Q: How does a small protein grip a site where greasy side chains lie among charged ones, beside the edge of a strand?

A: It has to cover the nonpolar surface while compensating any polar groups that it cuts off from water. Here the site belongs to an adenylate cyclase from Shinella. All structures and binding changes are computed, and none is confirmed by experiment.

Q: The target, possibly one domain of the enzyme, is: MAKEIERKFLVSGQRWRTFADEGIAIRQAYIVAQDDRSLRVRIYGNGQARITLKVGHTALVRDEYEFEIDRDEAEDMLRHAIGNVIRKVRYKVPHEGHIWEVDVYEGVHRGLVIAEVELASIHDEPELPNWVGREVTGESQYSNQSMALGISEGARLHQLA

The starting 63-residue minibinder is: RYIARRVYSLDKLDLTEKEQFSIARAFAKDVIEEIREDGDGDGYSDDVVDALEILIKLADSRQ

The predicted pose of the binder on its target:
């Protein structure tokens, strides 16, 4: 049983790149995205593909099942995805004893860069790099599901002209 | 200040591939049944069913 505790930040500038690894391309989308359950398909640039099922309570605790599938099968499933297929490159950036994941979005979210850091506990206070900006932890518009479905607080989907 | 998400990841612990796909198959069948009971023929429902049928075929091959 694993716990995920994380914080999320917007990123500006390119200074984080000096310390980043080579990054890995990610394409992902949802097949099922409901309040109490979701199914996500993800394909990595190295050819691996994974399905993530979440079957959940409305609380913070959810059952999660994640396993590999063939890339071709994942490609077939992605053709039926709801919302957008999210494309991004994920980099790992070490900083002061923590590993930060910096996602550089492409396609419909081009220009967006988000950093996440996984914490060991709620008492873990990471040193913030000078390249992170506003903390957006918990803001629904930056959740994986909302970004894939095009749902945002600003009604941006309705104003695409 | 932070969001804590407690996630019980079963893929790292003890579930076999066969057990994981059995869960996936049950998930897919449950969603398809719910869609068919609703009876709405919108395009979203058709795409969801097609993707879930792929998952069921996958799971069946792993049984």
């Amino acid at each position: 049983m694993a716990k995920e505790i994380e914080r999320k930040f917007l990123v500006s500038g390119q200074r984080w790149r000096t310390f980043a690894d080579e990054g890995i391309a990610i394409r992902q989308a949802y097949i099922v995205a409901q309040d109490d359950r979701s199914l996500r398909v993800r394909i990595y640039g190295n050819g691996q593909a994974r399905i993530t099922l979440k079957v959940g309570h409305t609380a913070l605790v959810r059952d999660e099942y994640e396993f590999e599938i063939d890339r071709d099968e994942a490609e077939d499933m992605l053709r039926h995805a709801i919302g957008n297929v999210i494309r991004k490159v994920r980099y790992k950036v070490p900083h002061e004893g923590h590993i930060w994941e910096v996602d550089v979005y492409e396609g419909v979210h081009r220009g967006l860069v988000i950093a996440e850091v996984e914490l060991a506990s709620i008492h873990d206070e990471p040193e913030l790099p000078n390249w992170v900006g506003r903390e957006v932890t918990g803001e629904s518009q930056y959740s994986n599901q909302s970004m894939a479905l095009g749902i945002s607080e600003g009604a941006r989907l309705h104003q695409l002209a | 200040r932070y969001i804590a998400r407690r996630v019980y990841s079963l893929d790292k612990l003890d579930l076999t591939e066969k057990e994981q796909f059995s869960i996936a198959r049950a998930f897919a069948k449950d969603v398809i049944e719910e869609i068919r009971e609703d009876g709405d023929g919108d395009g979203y429902s058709d795409d969801v069913v097609d993707a879930l049928e792929i998952l069921i075929k996958l799971a069946d091959s792993r049984q």

What does Glu34Asp/Val48Ser do to it?

A: The binder has a strand and two helices. Its Glu34, in the first helix, forms a salt bridge with target Arg37, while Val48, in the second, grazes target Ile31, Val32 and Ile82. Predicted affinity is higher, so this candidate becomes the working design. Asp34 keeps the bridge, Ser48 makes only light contact, and binder Arg6 gains a backbone hydrogen bond to target Glu64. Better strand pairing may help, but neither edit can be credited alone.

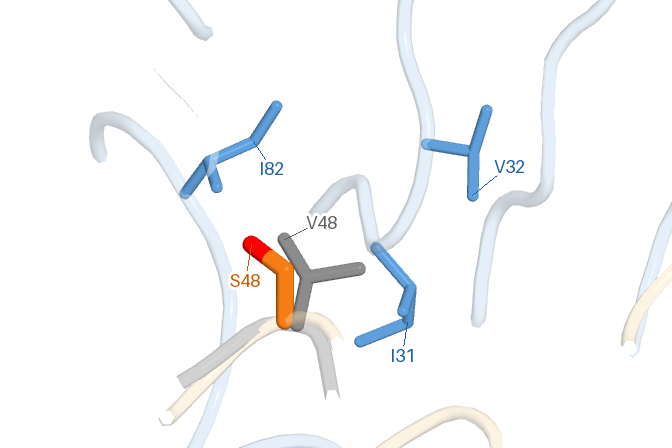
Val48Ser beside target Ile31, Val32 and Ile82, with the old side chain gray, the new one orange and target residues blue. Only one of the repeated predictions is pictured each time, with dashes for its possible hydrogen bonds; a bond that most other predictions lack is treated as absent in the text.

Q: What about Leu13Glu/Asp34Trp?

A: Loop residue Leu13 brushes target Met1, and Asp34 pairs with target Arg37. Predicted affinity is about the same, and the edits are dropped. Glu13 finds no steady partner, Trp34 rests against target Gln34, and the binder shifts. New packing may offset the lost bridge.

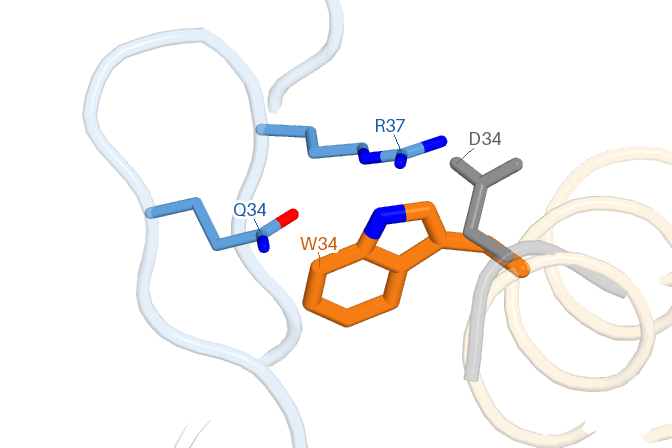
Asp34Trp with target Gln34 and Arg37.

Q: And Asp34Glu/Leu52Met?

A: Asp34 holds that bridge, and Leu52, in the second helix, lies against target Ile31 and Val32. Predicted binding hardly changes, so the working design stands. Glu34 still reaches target Arg37, and Met52 retains target Val32, suggesting that both are adequate substitutes.

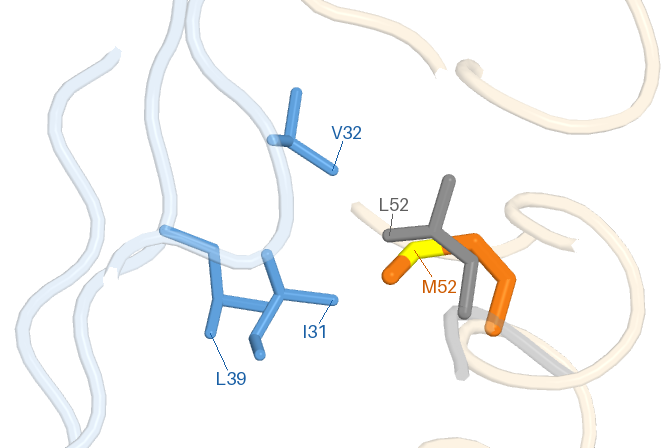
Leu52Met with target Ile31, Val32 and Leu39.

Q: How does Tyr8Asn/Gly43Ala fare?

A: Strand residue Tyr8 touches target Met1, Asp63 and Tyr65 and makes backbone hydrogen bonds with target Glu64 and Glu66. Loop residue Gly43 has no steady contact. Predicted affinity stays level, and neither edit is kept. Asn8 loses tyrosine's contacts and Ala43 only skims target Ala161, so the contacts leave this tolerance unexplained.

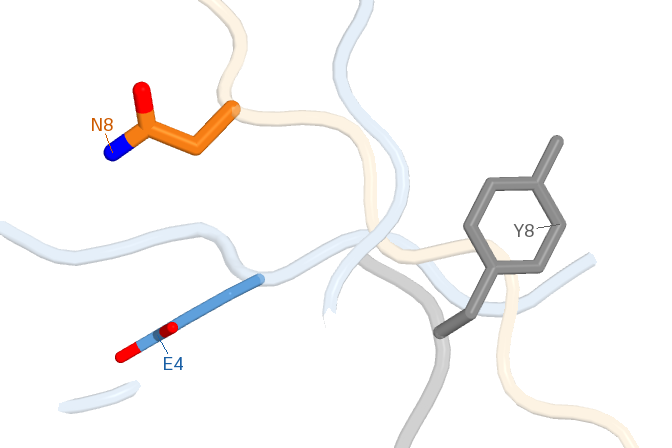
Tyr8Asn near target Glu4, with the old binder laid onto the new pose.

Q: What happens with Arg5Gln/Leu52Phe?

A: Strand residue Arg5 forms salt bridges with target Glu4, Glu6 and Glu64, and Leu52 covers target Ile31 and Val32. The pair is predicted to impair binding severely and is discarded. No reliable pose emerges, so lost charge pairing and crowding by the ring are only possibilities.

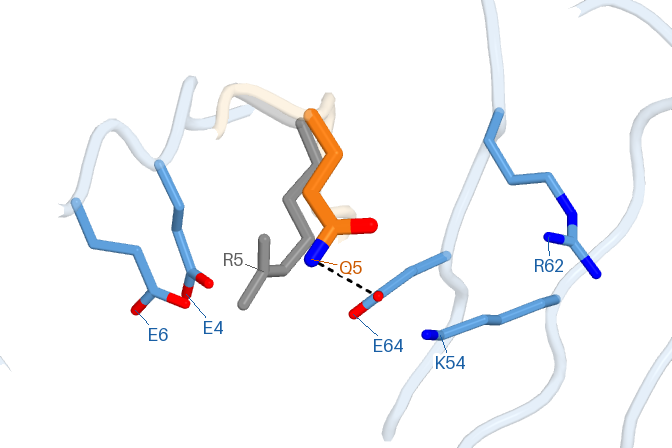
Arg5Gln with target Glu4, Glu6, Lys54 and Glu64.

Q: And Ser9Ala/Leu52Phe?

A: This changes Leu52 along with strand residue Ser9, which grazes target Arg50 and Glu66. Predicted affinity is far lower, again without a dependable pose, and the working design stays. The shared phenylalanine is the likeliest cause, perhaps too bulky and rigid here, though it never appears alone.

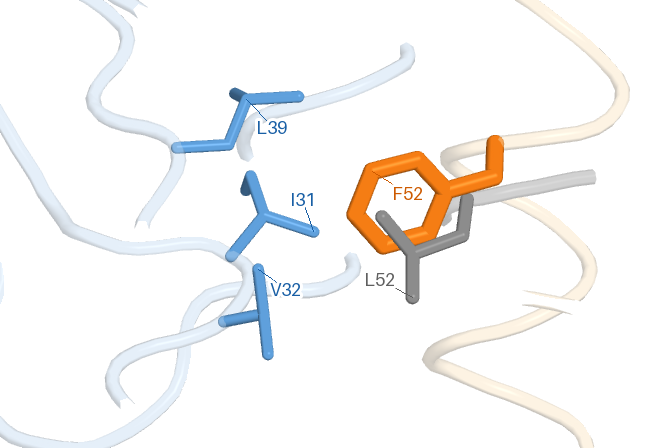
Leu52Phe with target Ile31, Val32 and Leu39.

Q: What of Arg5Asp/Leu52Ala?

A: Arg5 pairs with the three target glutamates, and Leu52 meets target Ile31 and Val32. This candidate is predicted to impair binding and is set aside. Asp5 merely brushes target Leu60, and Ala52 has no steady contact. Charge repulsion and lost nonpolar packing could both contribute.

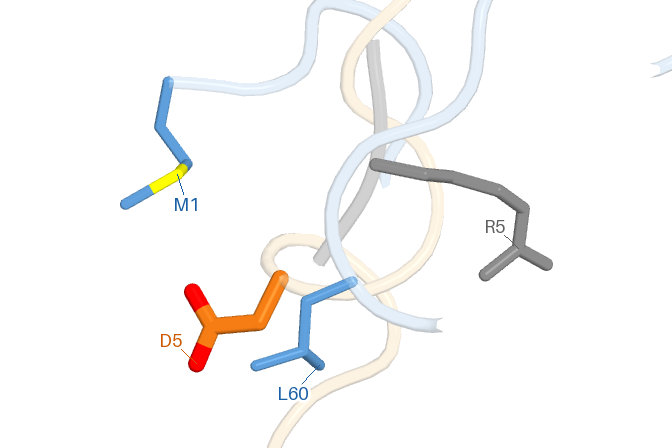
Arg5Asp near target Met1 and Leu60, with the old binder laid onto the new pose.

Q: What does Phe27Met/Tyr44Gln do?

A: Phe27, in the first helix, nestles among target Val32, Arg37, Ser38, Leu39, Leu53 and Val55. Loop residue Tyr44 touches target Val32 and Gln34 and hydrogen-bonds to the backbone of target Ala33. Predicted affinity is lower, so both aromatics stay. Met27 reaches only target Arg37 and Leu53, and Gln44 turns to target Ile82. Either ring's loss could leave the surface less well filled.

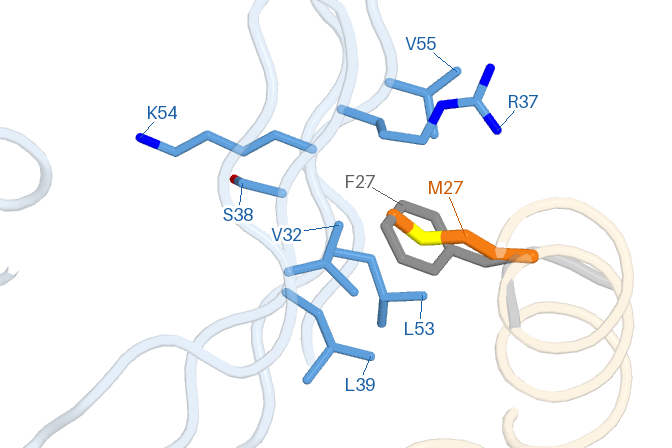
Phe27Met with target Val32, Arg37, Leu39, Leu53 and Val55.

Q: And Leu58Ile?

A: Leu58, in the second helix, leans on target Glu73. The edit is predicted to improve binding and joins the working design. Ile58 touches the same residue, while contacts around the binder's strand rearrange. Its different branching may fit better, but the contacts offer no clear explanation.

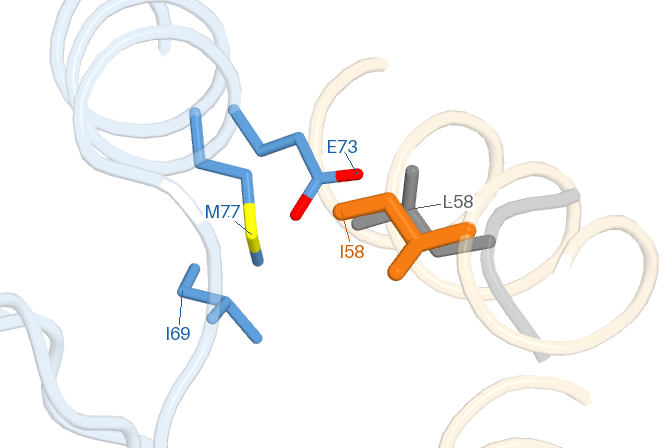
Leu58Ile with target Ile69, Glu73 and Met77.

Q: How about Ile23Leu/Leu52Met?

A: Ile23, in the first helix, rests on target Tyr65, and Leu52 on target Ile31 and Val32. Predicted affinity is essentially unchanged, and neither edit is adopted. Leu23 keeps target Tyr65 and Met52 keeps target Val32, so similar nonpolar side chains seem to serve.

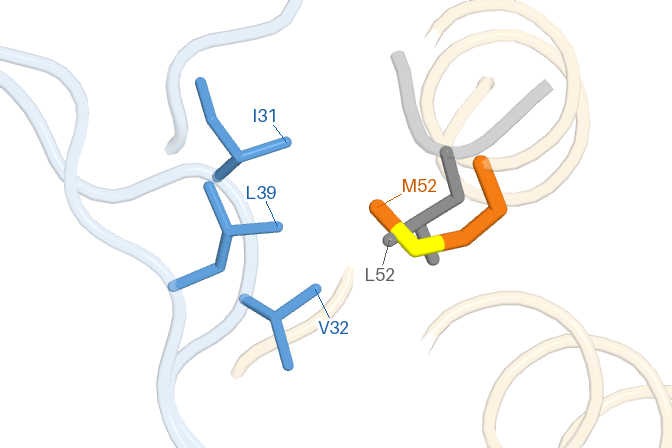
Leu52Met with target Ile31, Val32 and Leu39.

Q: What comes of Arg5His/Gln20Ile?

A: Arg5 now bridges to target Glu4 and Glu64 but sits near the like-charged target Lys54. Gln20, in the first helix, touches target Phe67. Predicted affinity is higher, and both edits enter the working design. His5 has no steady contact, while Ile20 and binder Leu55 both meet target Phe67. Better nonpolar cover for that ring, relief of repulsion, or both may be responsible.

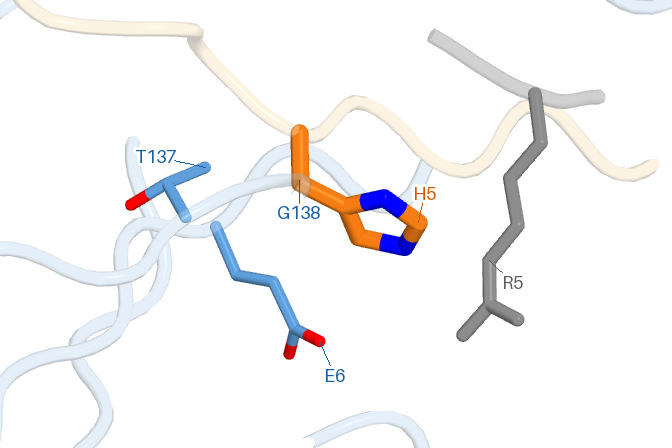
Arg5His near target Glu6, Thr137 and Gly138, with the old binder laid onto the new pose.

Q: And Ile23Val?

A: Ile23 lies against target Tyr65. Predicted binding holds steady, and isoleucine stays. Valine reaches the same ring, so the extra carbon appears dispensable.

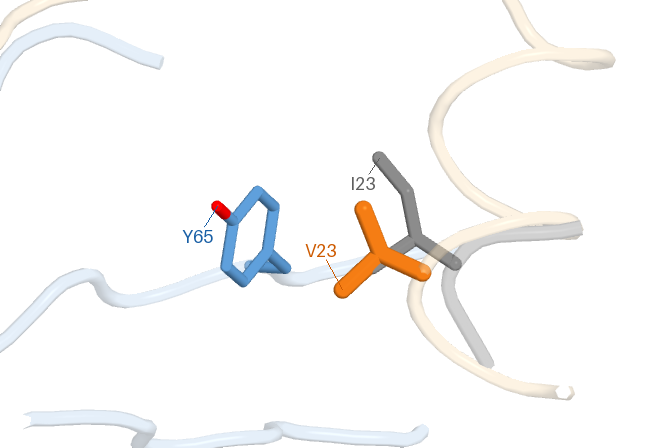
Ile23Val with target Tyr65.

Q: What about Leu10Arg/Phe27Asp?

A: Strand residue Leu10 now lacks a steady partner, while Phe27 fills the patch around target Leu39 and Leu53. Predicted affinity is far lower, and the candidate is dropped. Arg10 forms a salt bridge with target Asp63 and Asp27 with target Arg37, but binder Asp34 loses its own. The new bridges probably cannot repay putting a charge where a ring covered nonpolar surface, although the edits are not separated.

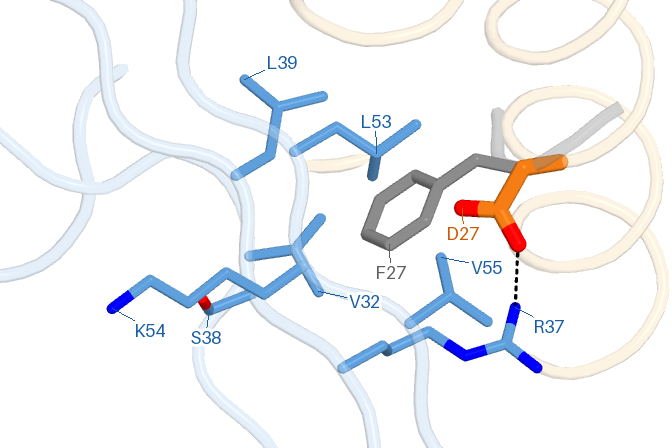
Phe27Asp with target Val32, Arg37, Leu39, Leu53 and Val55.

Q: How does Leu52Pro fare?

A: Leu52 still covers target Ile31 and Val32. Proline is predicted to impair binding, so leucine remains. Pro52 makes no steady contact, and the binder's loop loses backbone hydrogen bonds to target Ala33 and Gln34. Proline likely both removes packing and distorts the helix.

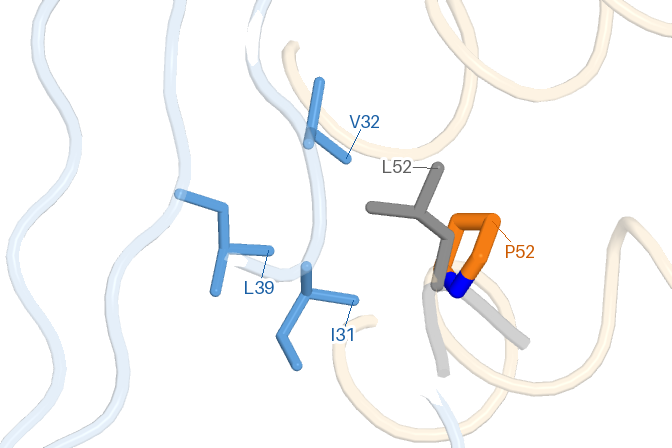
Leu52Pro with target Ile31, Val32 and Leu39.

Q: And Leu10Lys/Leu52Asp?

A: Leu10 has no lasting contact, and Leu52 sits on that same nonpolar pair. The edits are predicted to impair binding greatly and are not kept. With no trustworthy pose, the cost of burying aspartate's charge is only a plausible reason.

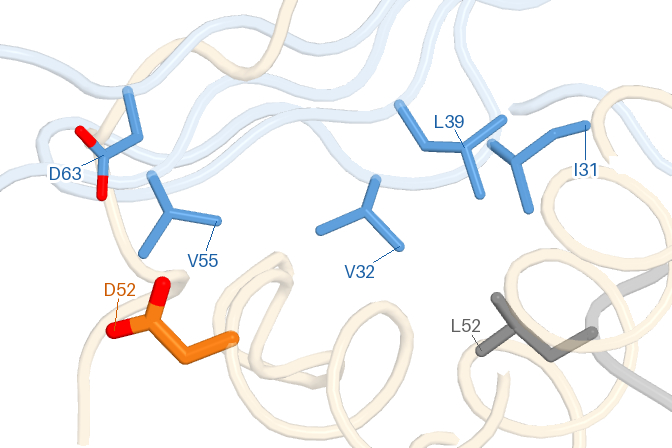
Leu52Asp laid onto the earlier design's pose, with target Ile31, Val32 and Leu39.

Q: What does Val7His/Asp50Arg do?

A: Strand residue Val7 touches target Glu4, and Asp50, in the second helix, touches target His80. Predicted affinity barely moves, so the working design stands. His7 hydrogen-bonds to target Glu4, Glu66 and the Ala2 backbone, and Arg50 stays on target His80. The new bonds may simply replace bonds to water.

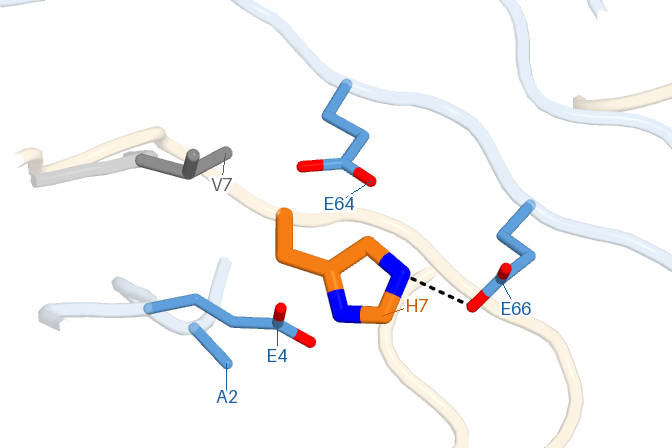
Val7His near target Ala2, Glu4, Glu64 and Glu66, with the old binder laid onto the new pose.

Q: And Val7Ile?

A: Val7 rests against target Glu4. No appreciable change in binding is predicted, and valine stays. Ile7 adds contact with target Glu64 and a backbone hydrogen bond to target Ala2, suggesting that extra contacts here count for little.

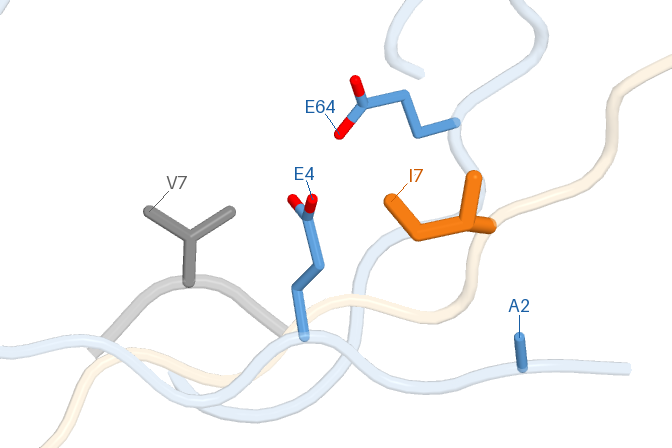
Val7Ile near target Ala2, Glu4 and Glu64, with the old binder laid onto the new pose.

Q: Which design comes out best overall?

A: The one carrying Arg5His/Gln20Ile/Glu34Asp/Val48Ser/Leu58Ile, with a confidently modelled interface and far higher predicted affinity than the start: RYIAHRVYSLDKLDLTEKEIFSIARAFAKDVIEDIREDGDGDGYSDDSVDALEILIKIADSRQ

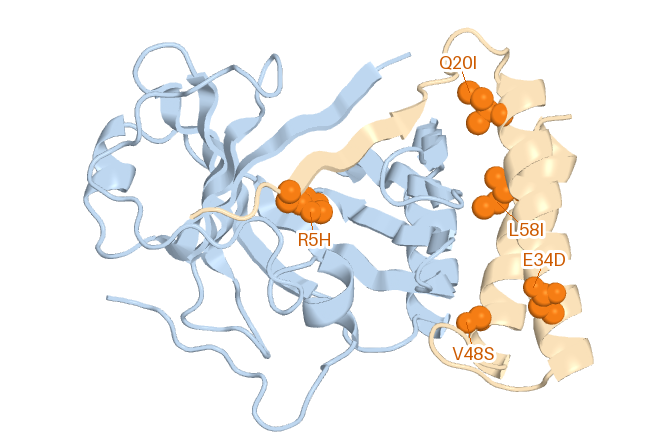
The final complex, with the target pale blue, the binder pale orange and side chains that differ from the start as orange spheres.

Q: So what does this target want from a binder?

A: The predictions favor a nonpolar core: binder Phe27 in the patch around target Leu39 and Leu53, and leucine at 52 against target Ile31 and Val32, with methionine tolerated. They also favor nonpolar side chains at binder positions 20 and 23 over target Phe67 and Tyr65, and isoleucine at 58. At the rim, the best design pairs Asp34 with target Arg37 and Ser48 with the backbone of target Ile31, while binder positions 7 and 8 are forgiving.

Candidates that replace the ring at 27 with methionine or aspartate, or put alanine, proline, phenylalanine or aspartate at 52, all have lower predicted affinity, though only proline appears as a lone edit. The predictions argue against trading core packing for extra salt bridges.